# Designing a nanobody against an archaeal DUF59 protein

A phenylalanine on a target loop is the landmark of this site on an archaeal DUF59 domain-containing protein. Around it lie methionines, a tyrosine, prolines and helices that mix hydrophobic with charged side chains. The binder is a nanobody (VHH). All structures and outcomes here come from a structural model, so they are plausible predictions that no experiment has checked.

Target sequence: MPMMTDLAEEVRKALAKLRNPVSNAPEIFLECDVVIEKMGENILHIILYARDPYSPKLLIYAEAAKRIASKTPGVAKVYVEVRNHFMAEQINLMLNG

Starting nanobody: QVQLQESGGGLVQAGGSLRLSCAASGGTSSIKIMAWFRQAPGKAREFAAGILVRGGGTDYEDSVKGRFTISRDNAKNTMYLQMNSLKPEDTAVYYCAAIVVNYGEDYDFGDAKSYWGKGTQVTVSS

Here is the predicted structure of the unmutated complex.
Amino acid sequence: MPMMTDLAEEVRKALAKLRNPVSNAPEIFLECDVVIEKMGENILHIILYARDPYSPKLLIYAEAAKRIASKTPGVAKVYVEVRNHFMAEQINLMLNG
Amino acid sequence: QVQLQESGGGLVQAGGSLRLSCAASGGTSSIKIMAWFRQAPGKAREFAAGILVRGGGTDYEDSVKGRFTISRDNAKNTMYLQMNSLKPEDTAVYYCAAIVVNYGEDYDFGDAKSYWGKGTQVTVSS
Repeated sequence: MPMMTDLAEEVRKALAKLRNPVSNAPEIFLECDVVIEKMGENILHIILYARDPYSPKLLIYAEAAKRIASKTPGVAKVYVEVRNHFMAEQINLMLNG
Repeated sequence: QVQLQESGGGLVQAGGSLRLSCAASGGTSSIKIMAWFRQAPGKAREFAAGILVRGGGTDYEDSVKGRFTISRDNAKNTMYLQMNSLKPEDTAVYYCAAIVVNYGEDYDFGDAKSYWGKGTQVTVSS
């Protein structure tokens, strides 16, 4: 494959296309610190660190991240983990169970 | 819009029990998380207990684990907080909260909002 193909970077670009319809901002990156790790050749682990531990939108961001990353060509499996949120443990069980 | 109505607060002696209720009405099918927060005099509002509507998973702040139990009656759209072995440190206004997700027709993010009740006073005397 060309050296320009990096699954983590391709997923990051895909997440950045999800824009707030009013501000046109890549809301996930404004509201979270986003870490994308490779766990295997085609397996990604996405960690969302909530900047607001009580954010009502964190669940939406986590679900969107999983959906978008799972549809990215070359990705076989995605694990999404939420941190720094009051329901993080239960959200993580729901997403990855 | 979701409306939340708390009840069950009051005055109780240390070691006693109270059961709080939070009735949800309005667009309740879009509620994803319900929780109890509390605010003691002179302190910030803090998480006490939460429940995921899907699957019923629960979580608790450390100081209430083993004494408080959160539950939900899905048919009544009502959340409960059973508070046992109450301590004076549990004295606070208890707020019901709900996180509501409404997906837009274009399926961008949708929208998510926190809704809050007006609170119910719990006072634990020594």

Numbering runs sequentially along each chain and follows no antibody scheme. At the start, the nanobody's CDR1 and framework meet target Phe86, CDR2 lies against target Met87, Gln90, Ile91 and Met94, and CDR3 reaches from target Pro56 and Ile60 to Leu18 and Glu27. Every substitution is in the nanobody, and each candidate is built on and compared with the best design so far.

## Phenylalanine in place of Ala112

What does an aromatic ring do at this CDR3 position?

Result: The candidate is predicted to bind much worse. Ala112 nestles against target Pro56, Lys57 and Ile60, whereas with phenylalanine the model finds no reliable placement for the nanobody. The space probably suits a methyl group and cannot take a ring.

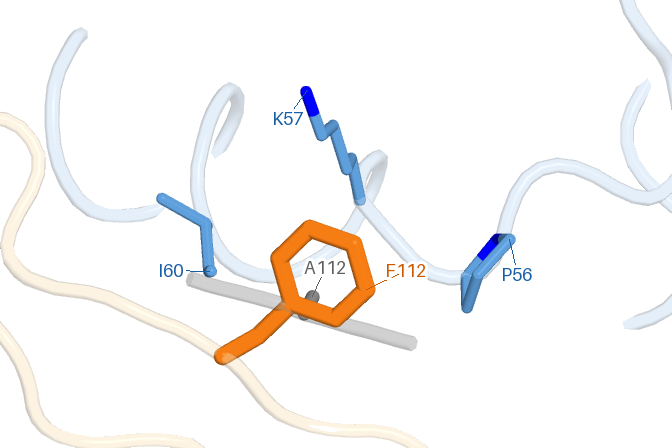
Phenylalanine in place of Ala112 beside target Pro56, Lys57 and Ile60, with the old side chain gray, the new one orange and target residues blue. In every panel, a dashed line is a polar contact in that particular model; the text goes by what most predictions agree on, which may be fewer bonds.

## Leucine in place of Ile51, valine in place of Asp108

How does an isomer swap in CDR2 fare alongside the removal of a CDR3 charge?

Result: The modelled interaction gets stronger, and both substitutions are kept. Position 51 only grazes target Met87 either way, and Val108, like the aspartate, just brushes target Leu18 and Arg67. Elsewhere, nanobody Ile33, Val101 and Tyr103 now pack against target Leu59, while Tyr103 loses its hydrogen bond to target Glu63. The added hydrophobic packing may explain the gain, but neither substitution can be singled out.

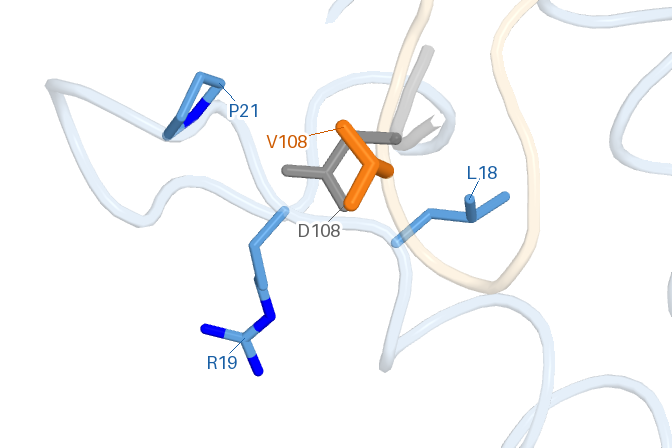
Valine in place of Asp108, with target Leu18, Arg19 and Pro21.

## Isoleucine in place of Leu52, lysine in place of Thr58, glycine in place of Asp111, arginine in place of Ser114

What follows when CDR2 and CDR3 both become more positive?

Result: Binding is predicted to weaken sharply, and no dependable complex emerges. Beforehand, Leu52 packs against target Met87, Gln90, Ile91 and Met94, and Thr58 makes a backbone hydrogen bond with target Gln90. The other two positions are peripheral. Isoleucine's branching may disturb that packing, or the added positive charge may sit badly near target Lys57.

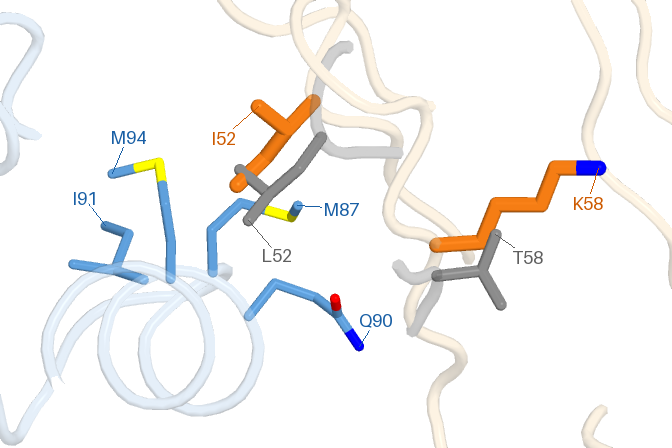
Isoleucine in place of Leu52 and lysine in place of Thr58, with target Met87, Gln90, Ile91 and Met94.

## Isoleucine in place of Lys32, tryptophan in place of Ile33, isoleucine in place of Leu51, tyrosine in place of Gly110

How do these substitutions across all three CDRs rank?

Result: They rank far worse, leaving the nanobody without a trustworthy position. Of the replaced residues, only Ile33 is well packed, against target Leu59, Phe86 and Met87. Tryptophan could overfill that spot, though the other substitutions may share the blame.

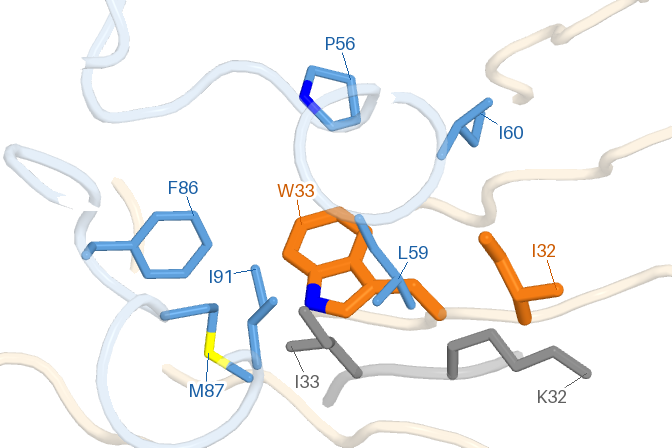
Tryptophan in place of Ile33 and isoleucine in place of Lys32, with target Leu59, Phe86 and Met87.

## Valine in place of Gly104, phenylalanine in place of Tyr107, leucine in place of Phe109, serine in place of Asp111

What comes of a less polar CDR3?

Result: This set is predicted to be strongly deleterious. Phe107 keeps the tyrosine's packing on target Lys17 and Ile68, and Leu109 keeps target Leu18, Glu27 and Tyr61. Both gain backbone hydrogen bonds to target Arg19, and nanobody Asp106 forms a salt bridge with target Arg67. However, Val104 makes no lasting contact and the packing around target Leu59 disappears. With so many gains, the contacts do not readily explain a drop this large.

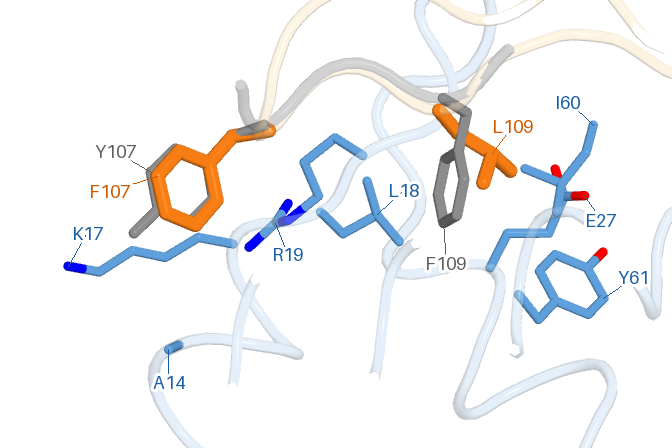
Leucine in place of Phe109 and phenylalanine in place of Tyr107, with target Lys17, Leu18, Arg19, Glu27 and Tyr61.

## Asparagine in place of Gly110

How does a polar side chain fare at this CDR3 glycine?

Result: The modelled interaction gets weaker. Both residues only skim target Ile60, but nanobody Val101 and Tyr103 lose their packing on target Leu59, and framework Phe47 loses target Met87. In this version of the loop, asparagine may shift the backbone while adding little itself.

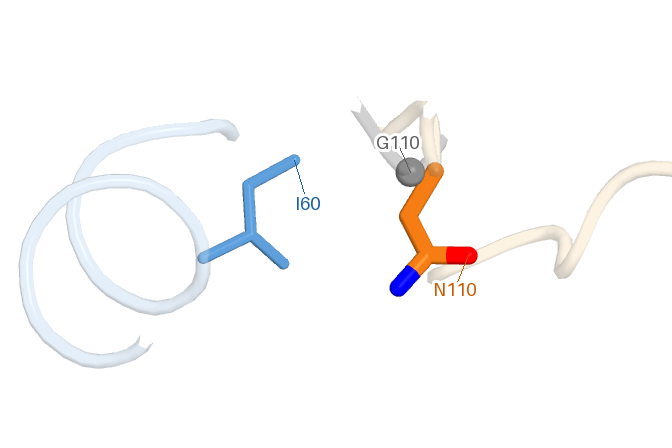
Asparagine in place of Gly110, with target Ile60.

## Asparagine in place of Gly110, tyrosine in place of Lys113

What happens when the asparagine comes with a nearby CDR3 tyrosine?

Result: The pair is predicted to bind much worse. Position 110 still grazes target Ile60, and position 113 target Pro56. Nanobody Val101 and Tyr103 again leave target Leu59, and Asp106 loses a backbone hydrogen bond to target Arg67, although Tyr103 regains target Glu63 and Phe109 reaches target Pro21. Since asparagine alone costs less, Tyr113 probably adds to the penalty.

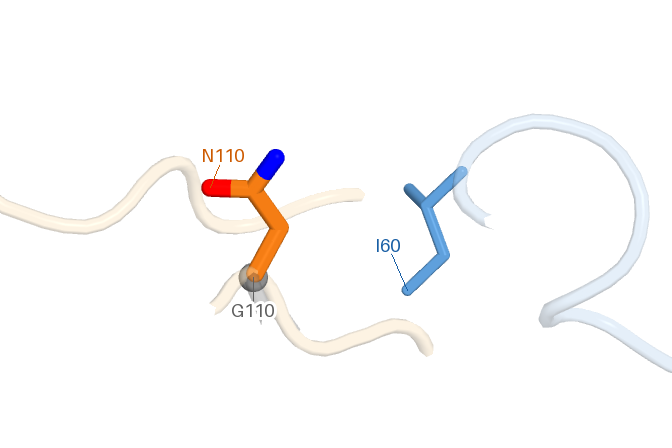
Asparagine in place of Gly110, with target Ile60.

## Glycine in place of Tyr107, tyrosine in place of Val108, tyrosine in place of Phe109, asparagine in place of Gly110

How does rewriting this continuous stretch of CDR3 turn out?

Result: It is predicted to strengthen binding, and all four substitutions carry forward. Gly107 gives up packing on target Lys17 and Ile68, but Tyr108 packs on target Leu18 and makes a backbone hydrogen bond with target Arg67. Tyr109 lies along the target loop from Leu18 to Pro21 and hydrogen-bonds to target Asn20 and Glu27, a role suited to a ring with a hydroxyl. Asn110 now packs on target Ile60, and nanobody Asp111 gains a salt bridge with target Lys57.

These gains seem to outweigh lost packing on target Leu59 and Met87. No single substitution earns the credit, and Asn110 shows that a residue unfavorable alone can belong to a favorable combination.

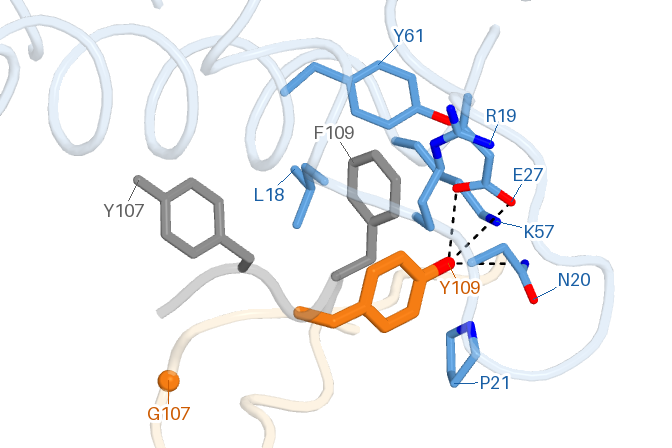
Tyrosine in place of Phe109 and glycine in place of Tyr107, with target Leu18, Arg19, Asn20, Pro21 and Glu27.

## Alanine in place of Gly50

What difference does one methyl group make at the start of CDR2?

Result: The candidate ranks far worse. Gly50 makes only slight contact with target Met87, yet with alanine the model cannot place the nanobody confidently. The position may lack room for a side chain, or may need glycine's backbone freedom.

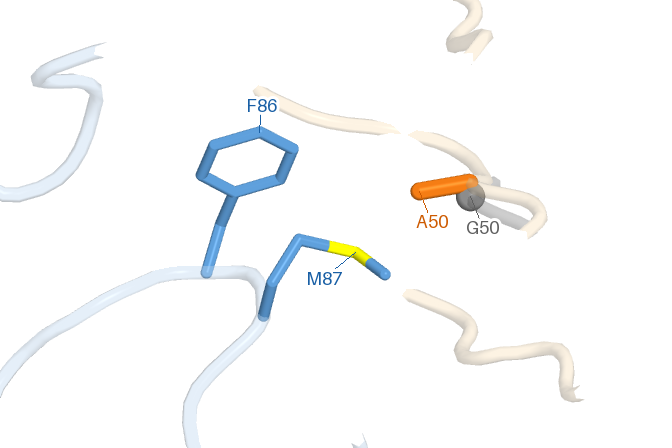
Alanine in place of Gly50, with target Phe86 and Met87.

## Tyrosine in place of Ser114

What does a larger side chain do near the end of CDR3?

Result: It is predicted to be beneficial and joins the best design so far. Serine hardly reaches target Pro56, whereas tyrosine packs on target Tyr54 and Pro56 and hydrogen-bonds to the Tyr54 backbone. Nanobody Phe47 also gains packing on target Tyr54, and Tyr108 on target Ile68. Aromatic rings sit well against proline, and this one appears to cover previously unused surface.

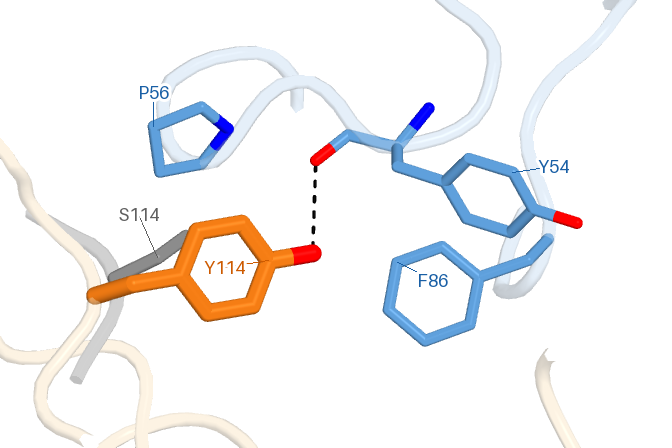
Tyrosine in place of Ser114, with target Tyr54, Pro56 and Phe86.

## Phenylalanine in place of Leu52, leucine in place of Ala112

How do larger hydrophobic residues fare in CDR2 and CDR3?

Result: The modelled interaction gets much weaker, with no convincing arrangement of the two proteins. Leu52 rests on target Gln90 and Met94, and Ala112 on target Lys57. Crowding at position 112 would fit the earlier phenylalanine result, but Phe52 may also contribute.

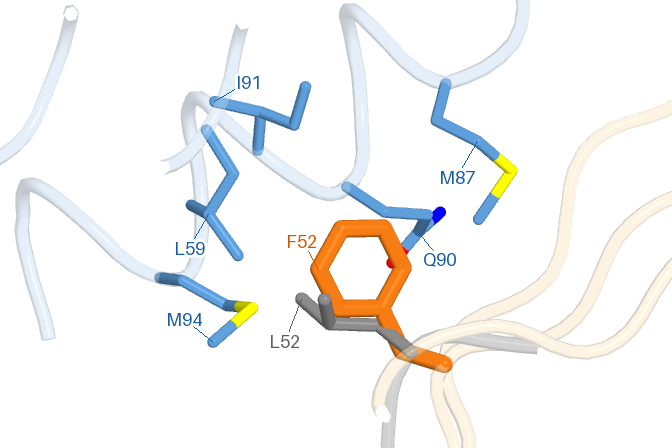
Phenylalanine in place of Leu52, with target Met87, Gln90, Ile91 and Met94.

## Histidine in place of Asp59

What is the effect of removing this CDR2 negative charge?

Result: The substitution is predicted to be neutral and is not kept. Asp59 sits near the like-charged target Glu89. Histidine removes that pairing but only brushes target Phe86, Met87 and Glu89, while nanobody Tyr108 loses target Ile68. The repulsion may be minor, or its relief offset.

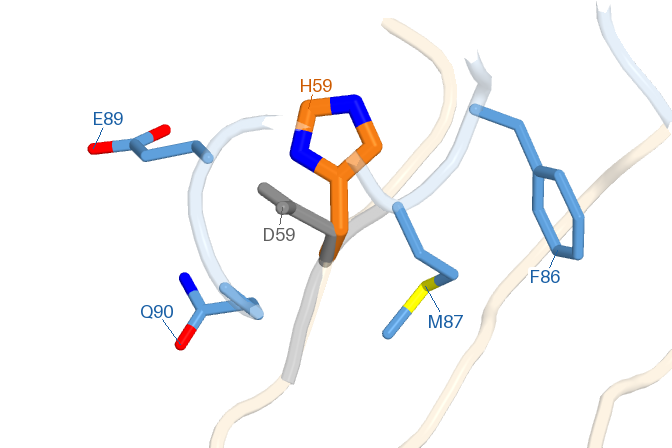
Histidine in place of Asp59, with target Phe86, Met87, Glu89 and Gln90.

## Glutamine in place of Gly57

How does a long polar side chain fare here in CDR2?

Result: The candidate is predicted to bind worse. Glutamine turns a glancing contact with target Gln90 into packing. Nanobody Asp59 also packs there and no longer sits close to target Glu89, and Ala112 gains target Pro56. These contacts do not explain the decline, which may reflect the loop's preference for glycine.

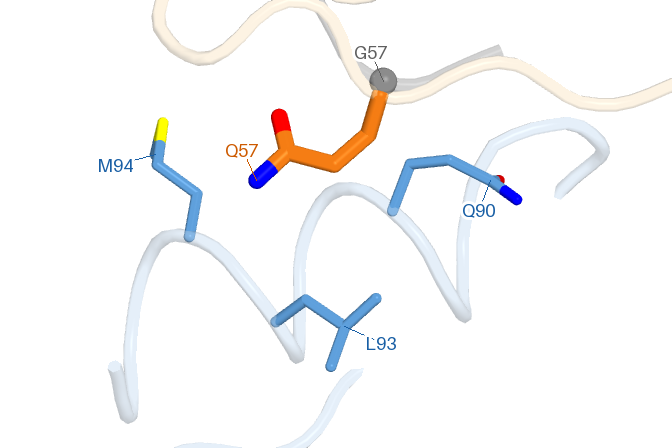
Glutamine in place of Gly57, with target Gln90, Leu93 and Met94.

## Aspartate in place of Tyr108

What happens when this CDR3 position returns to its starting residue?

Result: The candidate ranks about the same, so tyrosine stays. Aspartate gives up packing on target Leu18 and Ile68, and nanobody Tyr109 loses Leu18 too. However, Gly107 takes over the backbone hydrogen bond to target Arg67, while Tyr103 and Tyr109 gain hydrogen bonds to target Glu63 and Lys57, respectively. Polar contacts apparently compensate, so the ring at 108 seems dispensable.

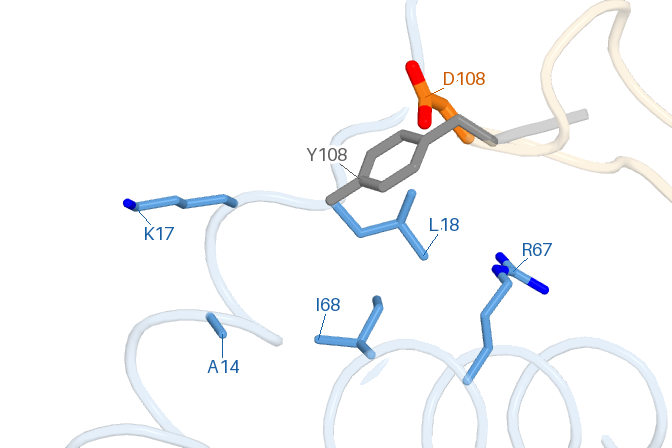
Aspartate in place of Tyr108, with target Leu18, Arg67 and Ile68.

## Aspartate in place of Leu52, aspartate in place of Gly107, valine in place of Tyr108, glutamate in place of Ala112

How does a more acidic CDR2 and CDR3 perform?

Result: Predicted binding weakens greatly, and no reliable complex forms in the model. Aspartate is a poor substitute for leucine against target Met94, and glutamate may crowd position 112 despite the neighboring target Lys57. Gly107 and Tyr108, both beside target Arg67, change too, so the cause remains uncertain.

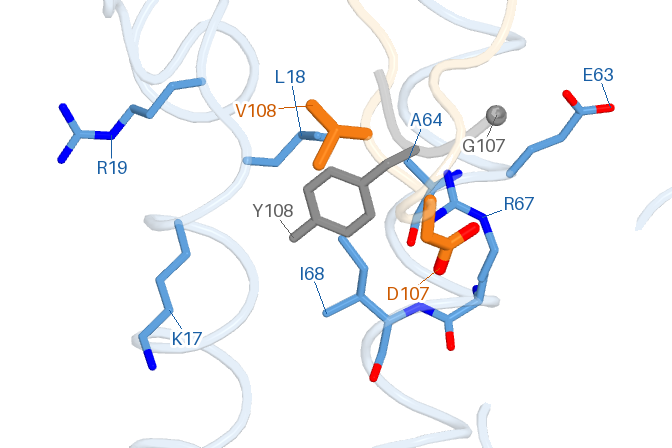
Valine in place of Tyr108 and aspartate in place of Gly107, laid onto the earlier design's pose, with target Leu18, Arg67 and Ile68.

## Aspartate in place of Tyr114

What does a short acidic side chain do at this CDR3 position?

Result: It is predicted to be strongly deleterious, and the nanobody's placement becomes uncertain. Aspartate cannot reproduce the ring's packing on target Tyr54 and Pro56 and is probably too short for its hydrogen bond. Because serine allows a complex here, the charge itself may also be unwelcome.

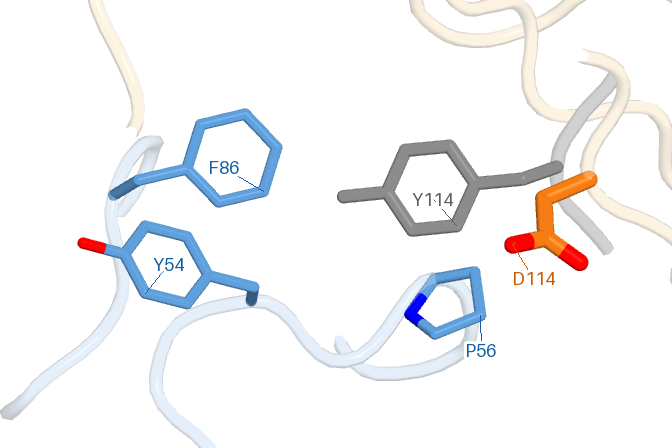
Aspartate in place of Tyr114, with target Tyr54, Pro56 and Phe86.

## The final design and what the target wants

The best design overall is the candidate that introduces Tyr114, and it also carries Leu51, Gly107, Tyr108, Tyr109 and Asn110. It ranks far better than the start, with a confidently predicted interface.

Final nanobody: QVQLQESGGGLVQAGGSLRLSCAASGGTSSIKIMAWFRQAPGKAREFAAGLLVRGGGTDYEDSVKGRFTISRDNAKNTMYLQMNSLKPEDTAVYYCAAIVVNYGEDGYYNDAKYYWGKGTQVTVSS

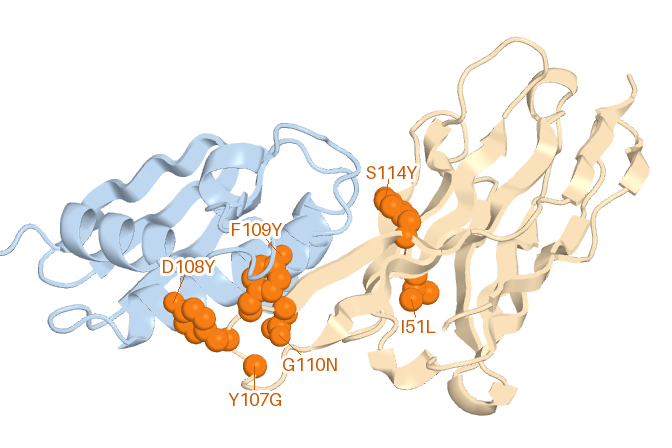
The final complex, with the target pale blue, the nanobody pale orange and side chains that differ from the start as orange spheres.

The predictions favor hydrophobic cover for target Tyr54, Pro56 and Phe86, supplied by nanobody Phe37, Phe47, Ile99 and Tyr114, the last with the clearest individual support. Medium aliphatic residues meet the neighboring surface: nanobody Ile33 on target Met87, Leu52 on target Gln90 and Met94, and Val101 on target Ile60. Polar anchors complete the modelled interface, with nanobody Tyr109 bonding to target Asn20 and Glu27, Asp111 to target Lys57, and the Thr58 backbone to target Gln90.

Nanobody positions 59 and 108 tolerate the alternatives tested singly. The predictions favor keeping Gly50, Gly57 and a small residue at 112, and avoiding aspartate at 114. Replacing Ile33 or Leu52 also looks risky, although that evidence comes only from combined substitutions.